Scientist: The binder here is a nanobody, and the target is the single-stranded DNA-binding protein from Erysipelothrix, perhaps one domain of it. The surface it covers is a patch of neighbouring strands edged by loops. Here are the two starting sequences, each numbered straight along the chain shown.
Target: MNKVIITGTLHGQLVKNEIGEGKSKLLFTIISRNDYPNREGIYENTFINCVAWNETAGFILRNFKSGDSIEAIGSIINETWEKDGVKQYKDRIHIKDVGFVPVKLKSQTE
Starting binder: QVQLVESGGGLVQVGGSLRLSCVVSGSFGSNYVLGWYRQAPGKRREMVADIISDGNINYAGSVKGRFTISRDNAKKTSYLQMNNVKPEDTGVYYCRLLSSGDYWGQGTQVTVSS

Computed backbone of the complex, before any changes:
Amino acid sequence: MNKVIITGTLHGQLVKNEIGEGKSKLLFTIISRNDYPNREGIYENTFINCVAWNETAGFILRNFKSGDSIEAIGSIINETWEKDGVKQYKDRIHIKDVGFVPVKLKSQTE
Amino acid sequence: QVQLVESGGGLVQVGGSLRLSCVVSGSFGSNYVLGWYRQAPGKRREMVADIISDGNINYAGSVKGRFTISRDNAKKTSYLQMNNVKPEDTGVYYCRLLSSGDYWGQGTQVTVSS
């Protein structure tokens, strides 16, 4: 089983990249507050790299903006590419489904 | 206790420039996002620009090339330089710090007149 469940703040420019062959790709970050404090008693953030495809990417773009709260379910994937002849490796969360988070009273983001 | 205080809002003519400032006080985490949001009358609050703690910067497409975000770490201050302003830039501009908590300033009004 390879499942990830995250709640956090959506971050990124949210630009859909057309890859060809009817595929589209959305790269973004979910910023999740750690549930444990550091040595100074501060709850730091974890920046979680995400990718969504096709219909899921479209749904995110239509319903969310950068800075919105989001919950997401997906799986960890390894991505590999070349930059200047050197292989690059990155773990991402392949986002399969997203949900809305209840709106805070002082926030008017819905 | 973290507090954010915006300043620099006001009236500006179309095509003009305005510089907003946000001073952050208090202790907050080393992994953060510090940025600017705006809300026009009858519209939802939207992100304008932000800086991640590592120095990476993001802009909304509607302001890219016209607005510049920067920060002075020694003064714990973020700046939003608004150039070539348009009527659609009118709204209340809020500073936001996403750190160990989610903190907002009180907002500063920017009004672009024709």
What does that surface offer?

Colleague: On the strands, the target shows T9, H11, T29, I31, R33, N45, F47 and G67. The loops add G12, Q13, E40, I42, Y43, E44 and S66. So there is a greasy centre around I31 and F47, a positive charge at R33, acids at E40 and E44, and polar groups between them. Structures and outcomes alike are computed: the verdicts reflect how good the modelled interface looks, and no experiment backs them.

Scientist: The starting design is the current lead, then. What about D50Y, in CDR2?

Colleague: The model can't place the starting design dependably, so D50 has no contacts I can quote. The variant scores below the current lead. Y50 has no reliable placement either, so the contacts don't explain the drop.

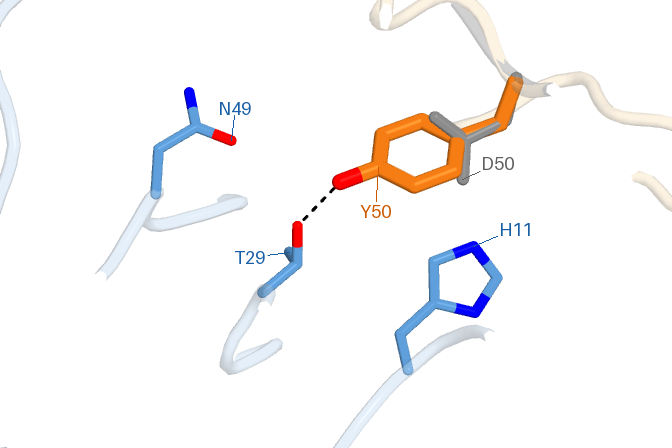
Close-up of D50Y, with the old side chain gray, the new one orange and the target's H11, T29 and N49 blue. Throughout, dashed lines are the polar contacts of just the one model drawn; a bond that most other predictions lack is treated as absent in the text.

Scientist: Next, from the same lead, S30D in CDR1, Y59L in CDR2 and S99E in CDR3.

Colleague: Again there are no trustworthy starting contacts. This variant is a poorer predicted binder, and its pose is no clearer. Two of the mutations add negative charge, which may sit badly near the target's acids, but the three aren't separated.

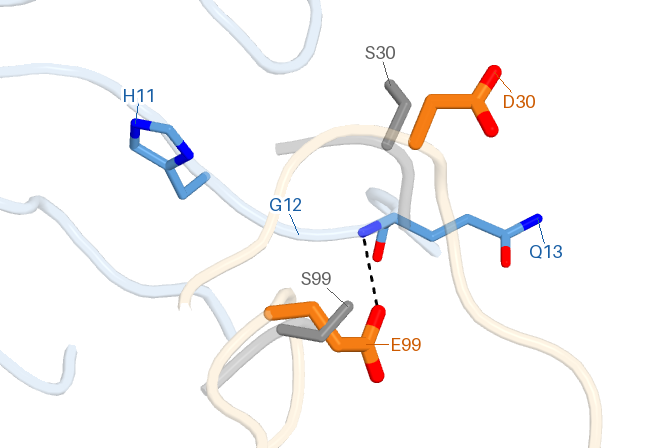
Close-up of S30D and S99E beside the target's H11, G12 and Q13.

Scientist: And G29S with S30K in CDR1, plus I52L and I57F in CDR2?

Colleague: The old residues still have no dependable contacts. The variant comes out ahead in the prediction and becomes the current lead. Now there is a usable pose: S29 packs against the target's E44 and hydrogen-bonds to N45, K30 uses its backbone to hydrogen-bond to E44, and L52 rests on H11 and F47. F57 has no lasting contact. Small polar groups by the loop and a greasy one by F47 look like a sensible match, though the credit is shared.

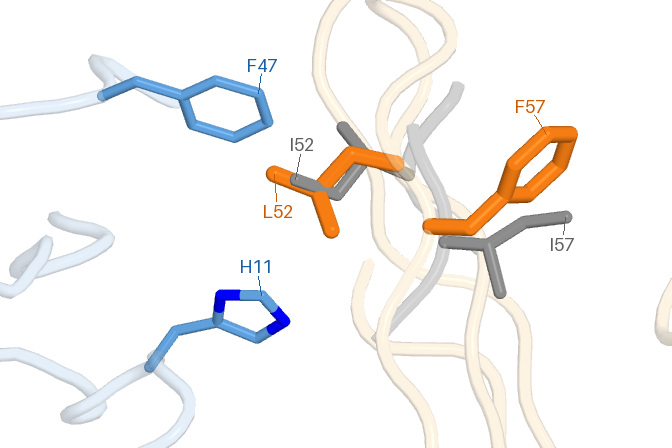
Close-up of I52L and I57F beside the target's H11 and F47.

Scientist: Y32A trims a CDR1 side chain in that lead. What was Y32 doing?

Colleague: Only grazing the target's N45 and F47. Even so, the variant is expected to be a weaker binder, and the confident pose is gone. This is a lone mutation, so the loss belongs to it; probably the aromatic bulk matters more than its light contacts suggest.

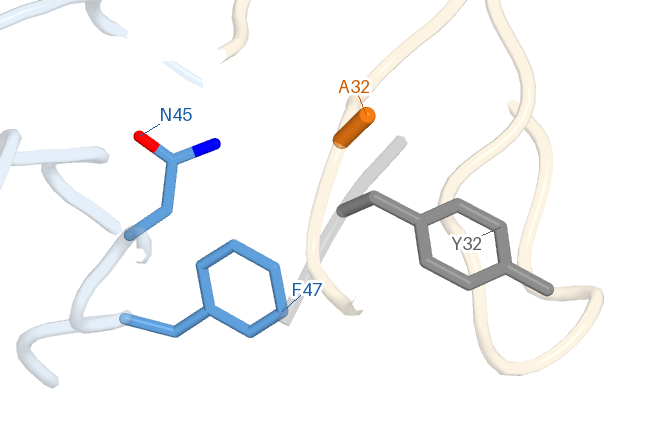
Close-up of Y32A beside the target's N45 and F47.

Scientist: Then F28I and S29T in CDR1, with L52F in CDR2.

Colleague: In the lead, F28 brushes the target's I42, S29 packs on E44 and hydrogen-bonds to N45, and L52 covers H11 and F47. The variant comes out behind in the prediction, with no reliable pose. All three changes are modest, so perhaps the fit is tight here, but nothing shows which one hurts.

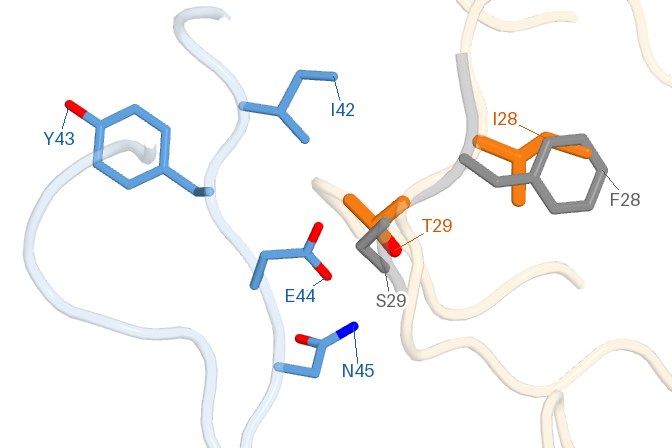
Close-up of F28I and S29T beside the target's I42, Y43, E44 and N45.

Scientist: What about N31L, alone, in CDR1?

Colleague: N31 is busy. Its backbone hydrogen-bonds to the target's E44 and N45, its side chain hydrogen-bonds to the backbone of N45, and it packs on N45 and F47. The variant scores below the lead, and its placement becomes uncertain. Leucine can't form a side-chain hydrogen bond, which is the likely cost.

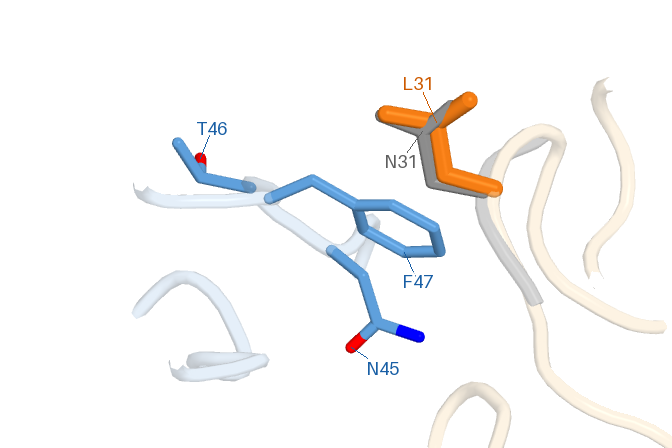
Close-up of N31L beside the target's N45, T46 and F47.

Scientist: The same position again: N31I, with Y32V beside it and D50L in CDR2.

Colleague: N31 and Y32 act as before, and D50 hydrogen-bonds to the target's H11. The variant is a far poorer predicted binder, without a trustworthy pose. Two polar side chains become greasy, so lost hydrogen bonding is a fair inference, shared among the three.

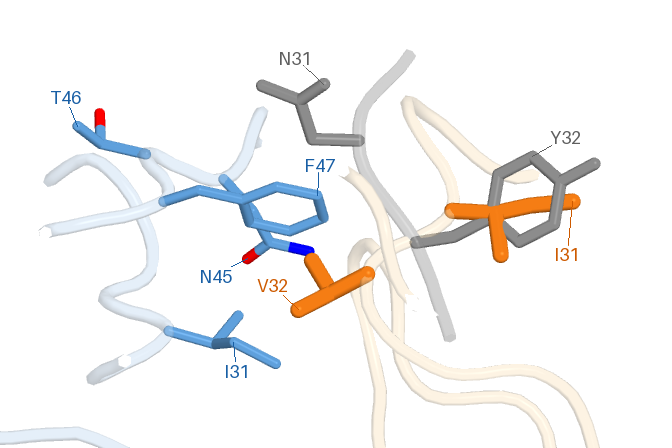
Close-up of N31I and Y32V, laid onto the earlier pose, beside the target's I31, N45, T46 and F47.

Scientist: Now L52Y and S53D in CDR2, with S100R in CDR3.

Colleague: L52 covers the target's H11 and F47, while S53 just reaches F47. S100 packs on Y43, bonds to that residue's backbone through its side chain, and uses its own backbone to hydrogen-bond to R33. The variant scores far below the lead, and the pose is lost. One plausible reason is that R100 brings a second positive charge close to R33, though the other two changes may share the blame.

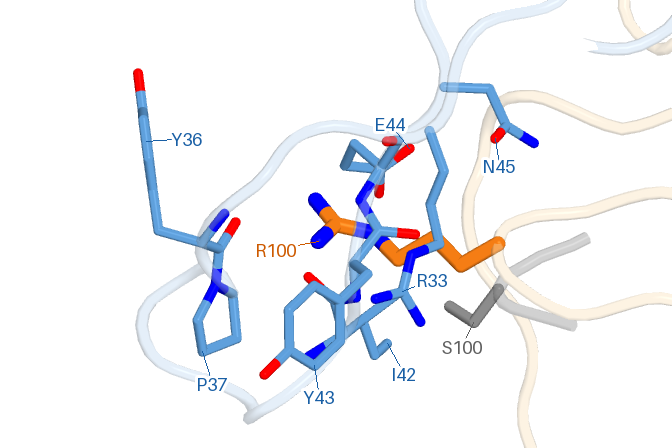
Close-up of S100R, laid onto the earlier pose, beside the target's R33, I42, Y43 and E44.

Scientist: Y59Q is a single CDR2 change. Does Y59 do much?

Colleague: It makes slight contact with the target's Q13. The variant comes out level with the lead, so the lead stays as it is. Q59 has no lasting contact, which fits a position that contributes little.

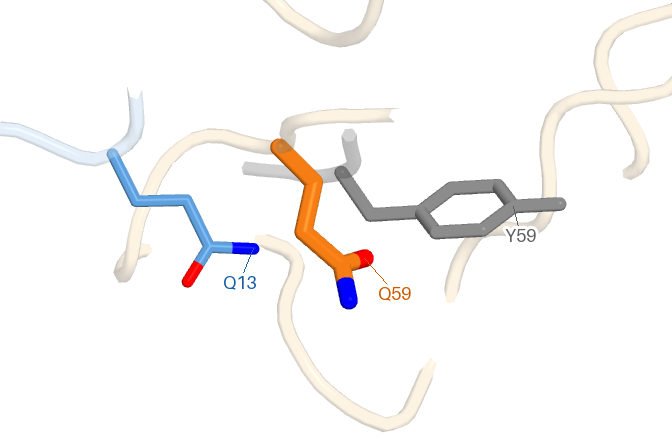
Close-up of Y59Q beside the target's Q13.

Scientist: Then S29Y, K30R and V33I in CDR1, plus D50Y in CDR2.

Colleague: S29 and K30 are at the target's E44, with S29 also bonded to N45. V33 lightly touches H11 and I31, and D50 hydrogen-bonds to H11. The variant is expected to be a much weaker binder, and no firm pose remains. Large side chains replace small or polar ones at 29 and 50, so crowding is possible, but four mutations can't be untangled.

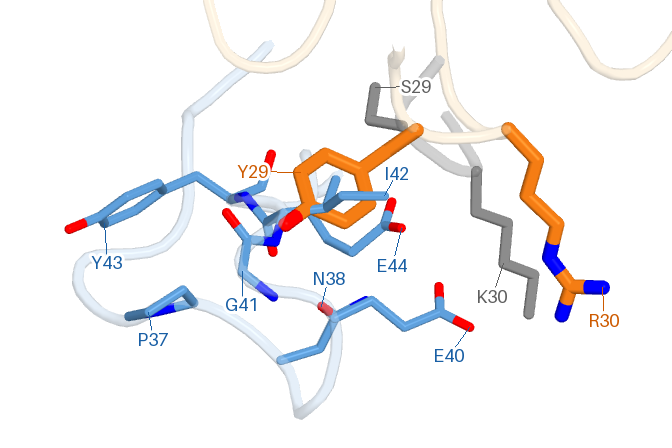
Close-up of S29Y and K30R, laid onto the earlier pose, beside the target's E40, I42, Y43 and E44.

Scientist: S27K in CDR1 comes next, with N58Y and Y59Q in CDR2.

Colleague: S27 brushes the target's I42, N58 brushes H11 and Q13, and Y59 touches Q13. The variant is a better predicted binder and becomes the current lead. K27 forms a salt bridge with E40, and Y58 packs on G12, Q13 and S66; Q59 still only grazes Q13. Y59Q alone changed nothing, so the gain probably comes from the new charge pair, the broader aromatic contact, or both.

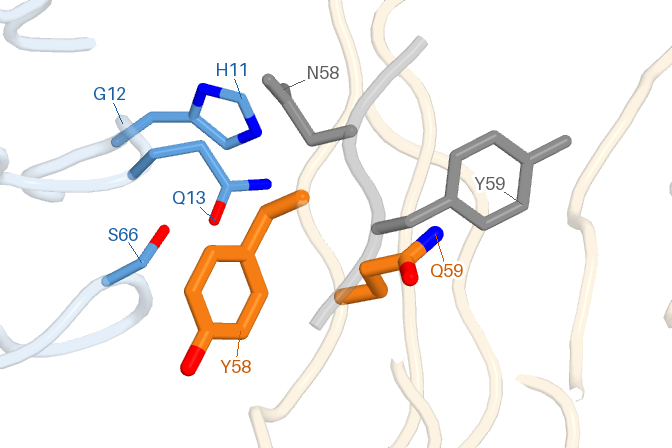
Close-up of N58Y and Y59Q beside the target's H11, G12, Q13 and S66.

Scientist: In that lead, what about L98D in CDR3?

Colleague: L98 packs on the target's T9. The variant scores above the lead and replaces it. D98 forms a salt bridge with R33, and nearby contacts rearrange: S99 moves its backbone hydrogen bond from N45 to R33, while S29 loses its bond to N45. With a single mutation, the gain is D98's, and pairing opposite charges is the likely reason.

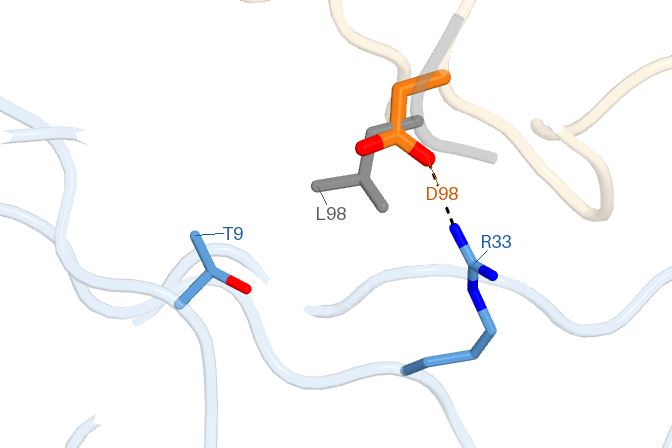
Close-up of L98D beside the target's T9 and R33.

Scientist: Back to 31, this time N31Y.

Colleague: N31 still hydrogen-bonds to the target's N45 through both backbone and side chain, and packs on N45 and F47. The variant comes out behind in the prediction. Y31 keeps the backbone bond and the packing but loses the side-chain bond to N45's backbone, which probably accounts for the drop.

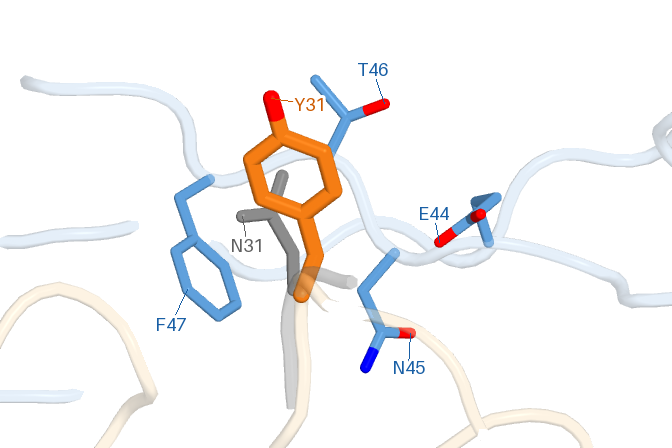
Close-up of N31Y beside the target's E44, N45, T46 and F47.

Scientist: K30S, Y58N and D98L together?

Colleague: K30 sits on the target's E44, Y58 packs on Q13 and S66, and D98 holds R33. This variant falls far below the lead. S30 and N58 do find contacts, with hydrogen bonds to E44 and H11 respectively, but L98 returns to T9 and the salt bridge is gone. Losing that charge pair likely matters, given what L98D did alone, though it may not be the whole cost.

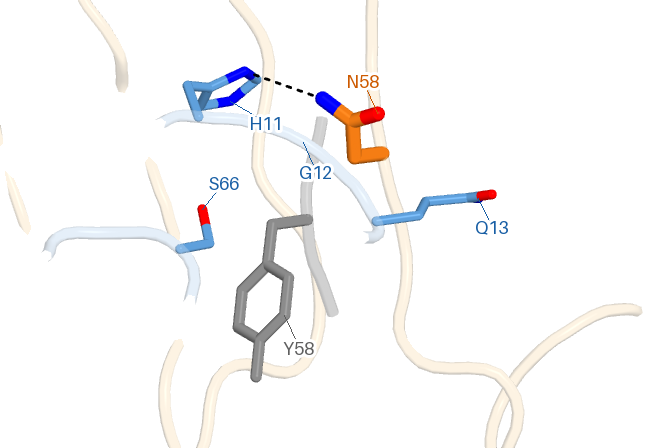
Close-up of Y58N beside the target's H11, G12, Q13 and S66.

Scientist: L52K in CDR2, with S99Y and S100G in CDR3?

Colleague: L52 packs on the target's H11, I31 and F47. S99's backbone bonds to R33, and S100 packs on I42 while bonding to Y43's backbone. The variant is a far weaker predicted binder. The whole pose shifts: K52 reaches T29 but keeps only F47 from its greasy contacts, Y99 lands on I42, and D98 loses R33. A charged lysine suits that greasy patch poorly, I'd infer, but the mutations aren't separated.

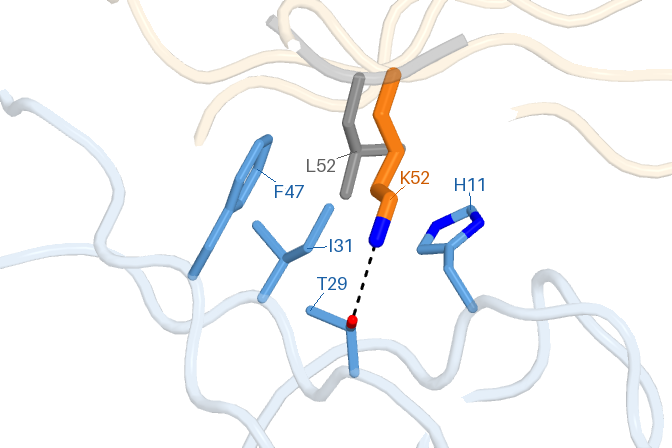
Close-up of L52K beside the target's H11, T29, I31 and F47.

Scientist: F28D and K30R in CDR1, N56G in CDR2 and S100D in CDR3?

Colleague: F28 brushes the target's I42, K30 is at E44, N56 lightly touches H11 and T29, and S100 contacts I42 and Y43. The variant scores far below the lead, with no dependable pose. That leaves no contacts to explain which of the four is to blame.

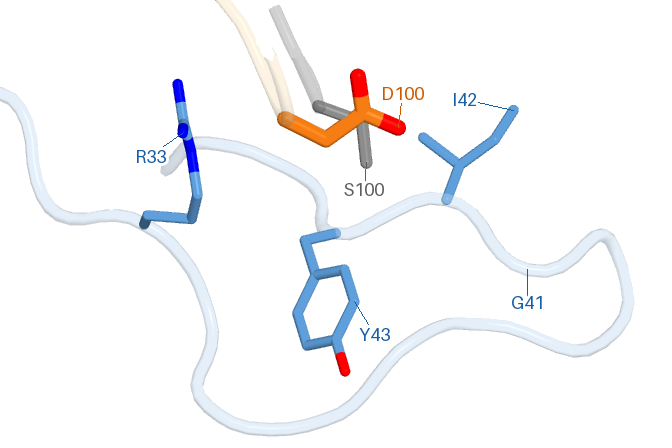
Close-up of S100D, laid onto the earlier pose, beside the target's R33, G41, I42 and Y43.

Scientist: F28Y, S53T and S99Y, from the same lead?

Colleague: F28 grazes the target's I42, S53 grazes F47, and S99 offers R33 a backbone hydrogen bond. The variant comes out ahead in the prediction and is now the current lead. Y28 hydrogen-bonds to R33, Y99 packs on T9, I31 and G67, and D98 adds a bond to N45. T53 changes little, and S100 loses its contacts with I42 and Y43. The added aromatic contact at 99 probably helps, but the gain is shared.

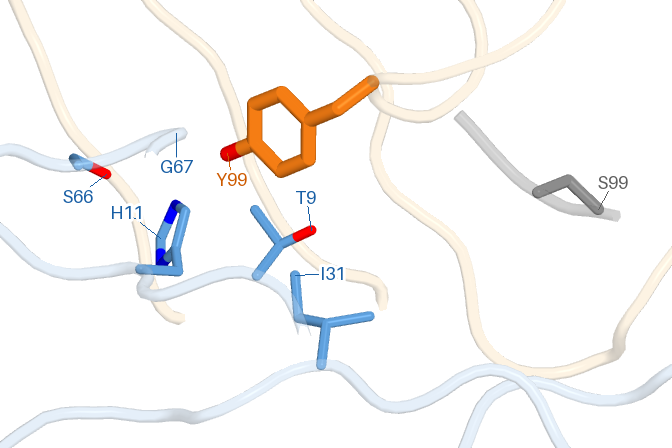
Close-up of S99Y beside the target's T9, H11, I31, S66 and G67.

Scientist: And F57I, Y58N and D98L in that lead?

Colleague: F57 lightly touches the target's H11 and Q13, Y58 packs on Q13 and S66, and D98 holds R33 and N45. The variant is a far poorer predicted binder, and its pose dissolves. Removing the acid that pairs with R33 is again a likely part of the loss.

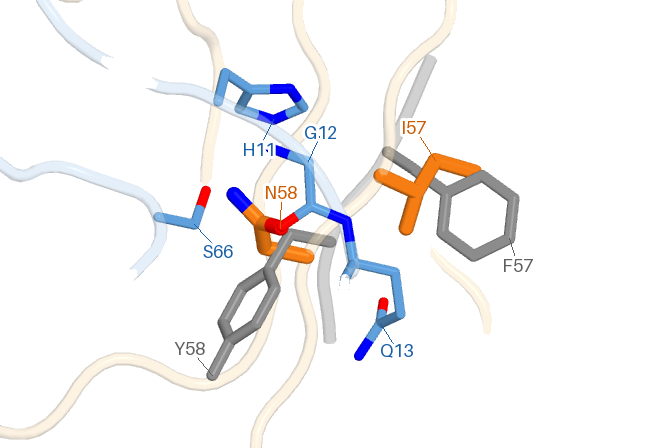
Close-up of F57I and Y58N, laid onto the earlier pose, beside the target's H11, G12, Q13 and S66.

Scientist: So which design stands at the end?

Colleague: The one carrying F28Y, S53T and S99Y on top of the earlier gains. It scores far above the starting design, with a moderately confident interface.
Final binder: QVQLVESGGGLVQVGGSLRLSCVVSGKYSKNYVLGWYRQAPGKRREMVADILTDGNFYQAGSVKGRFTISRDNAKKTSYLQMNNVKPEDTGVYYCRLDYSGDYWGQGTQVTVSS

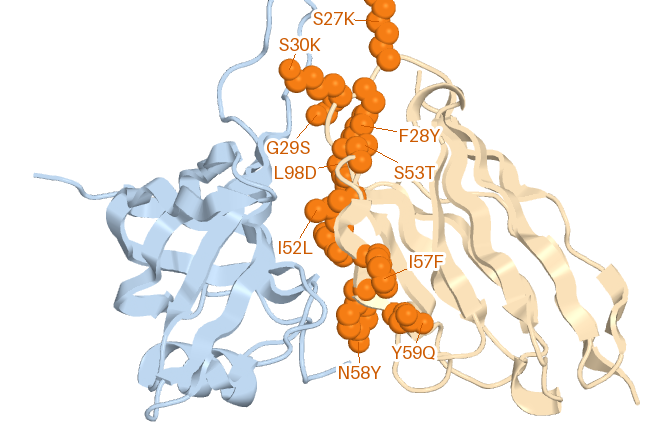
The whole final complex, with the target pale blue, the binder pale orange and the side chains that differ from the start shown as orange spheres.

Scientist: What does this target want from a binder?

Colleague: The predictions most clearly favor an acid at 98, facing the target's R33: it gained alone, and both sets that removed it fell far. They also favor asparagine at 31, bonded to N45's backbone; leucine and tyrosine each lost on their own. Y32 is worth keeping, since alanine alone cost something.

Other preferences are less certain because mutations came together. Position 52 seems to want leucine over H11, I31 and F47; phenylalanine, tyrosine and lysine all appeared in losing sets. Tyrosine looks useful at 58, by Q13 and S66, and at 99, over T9 and I31, though Y99 also appeared in a losing set. Small, polar S29 suits E44 and N45, and D50 suits H11. K27 arrived with a gain, but its contact moves from E40 to I42 in the final model. Position 59 tolerates tyrosine or glutamine.

As for what to avoid, the predictions disfavor greasy replacements at 31 and losing the acid at 98. They also advise caution with arginine, glycine or aspartate at 100, as each appeared in a set that fell far.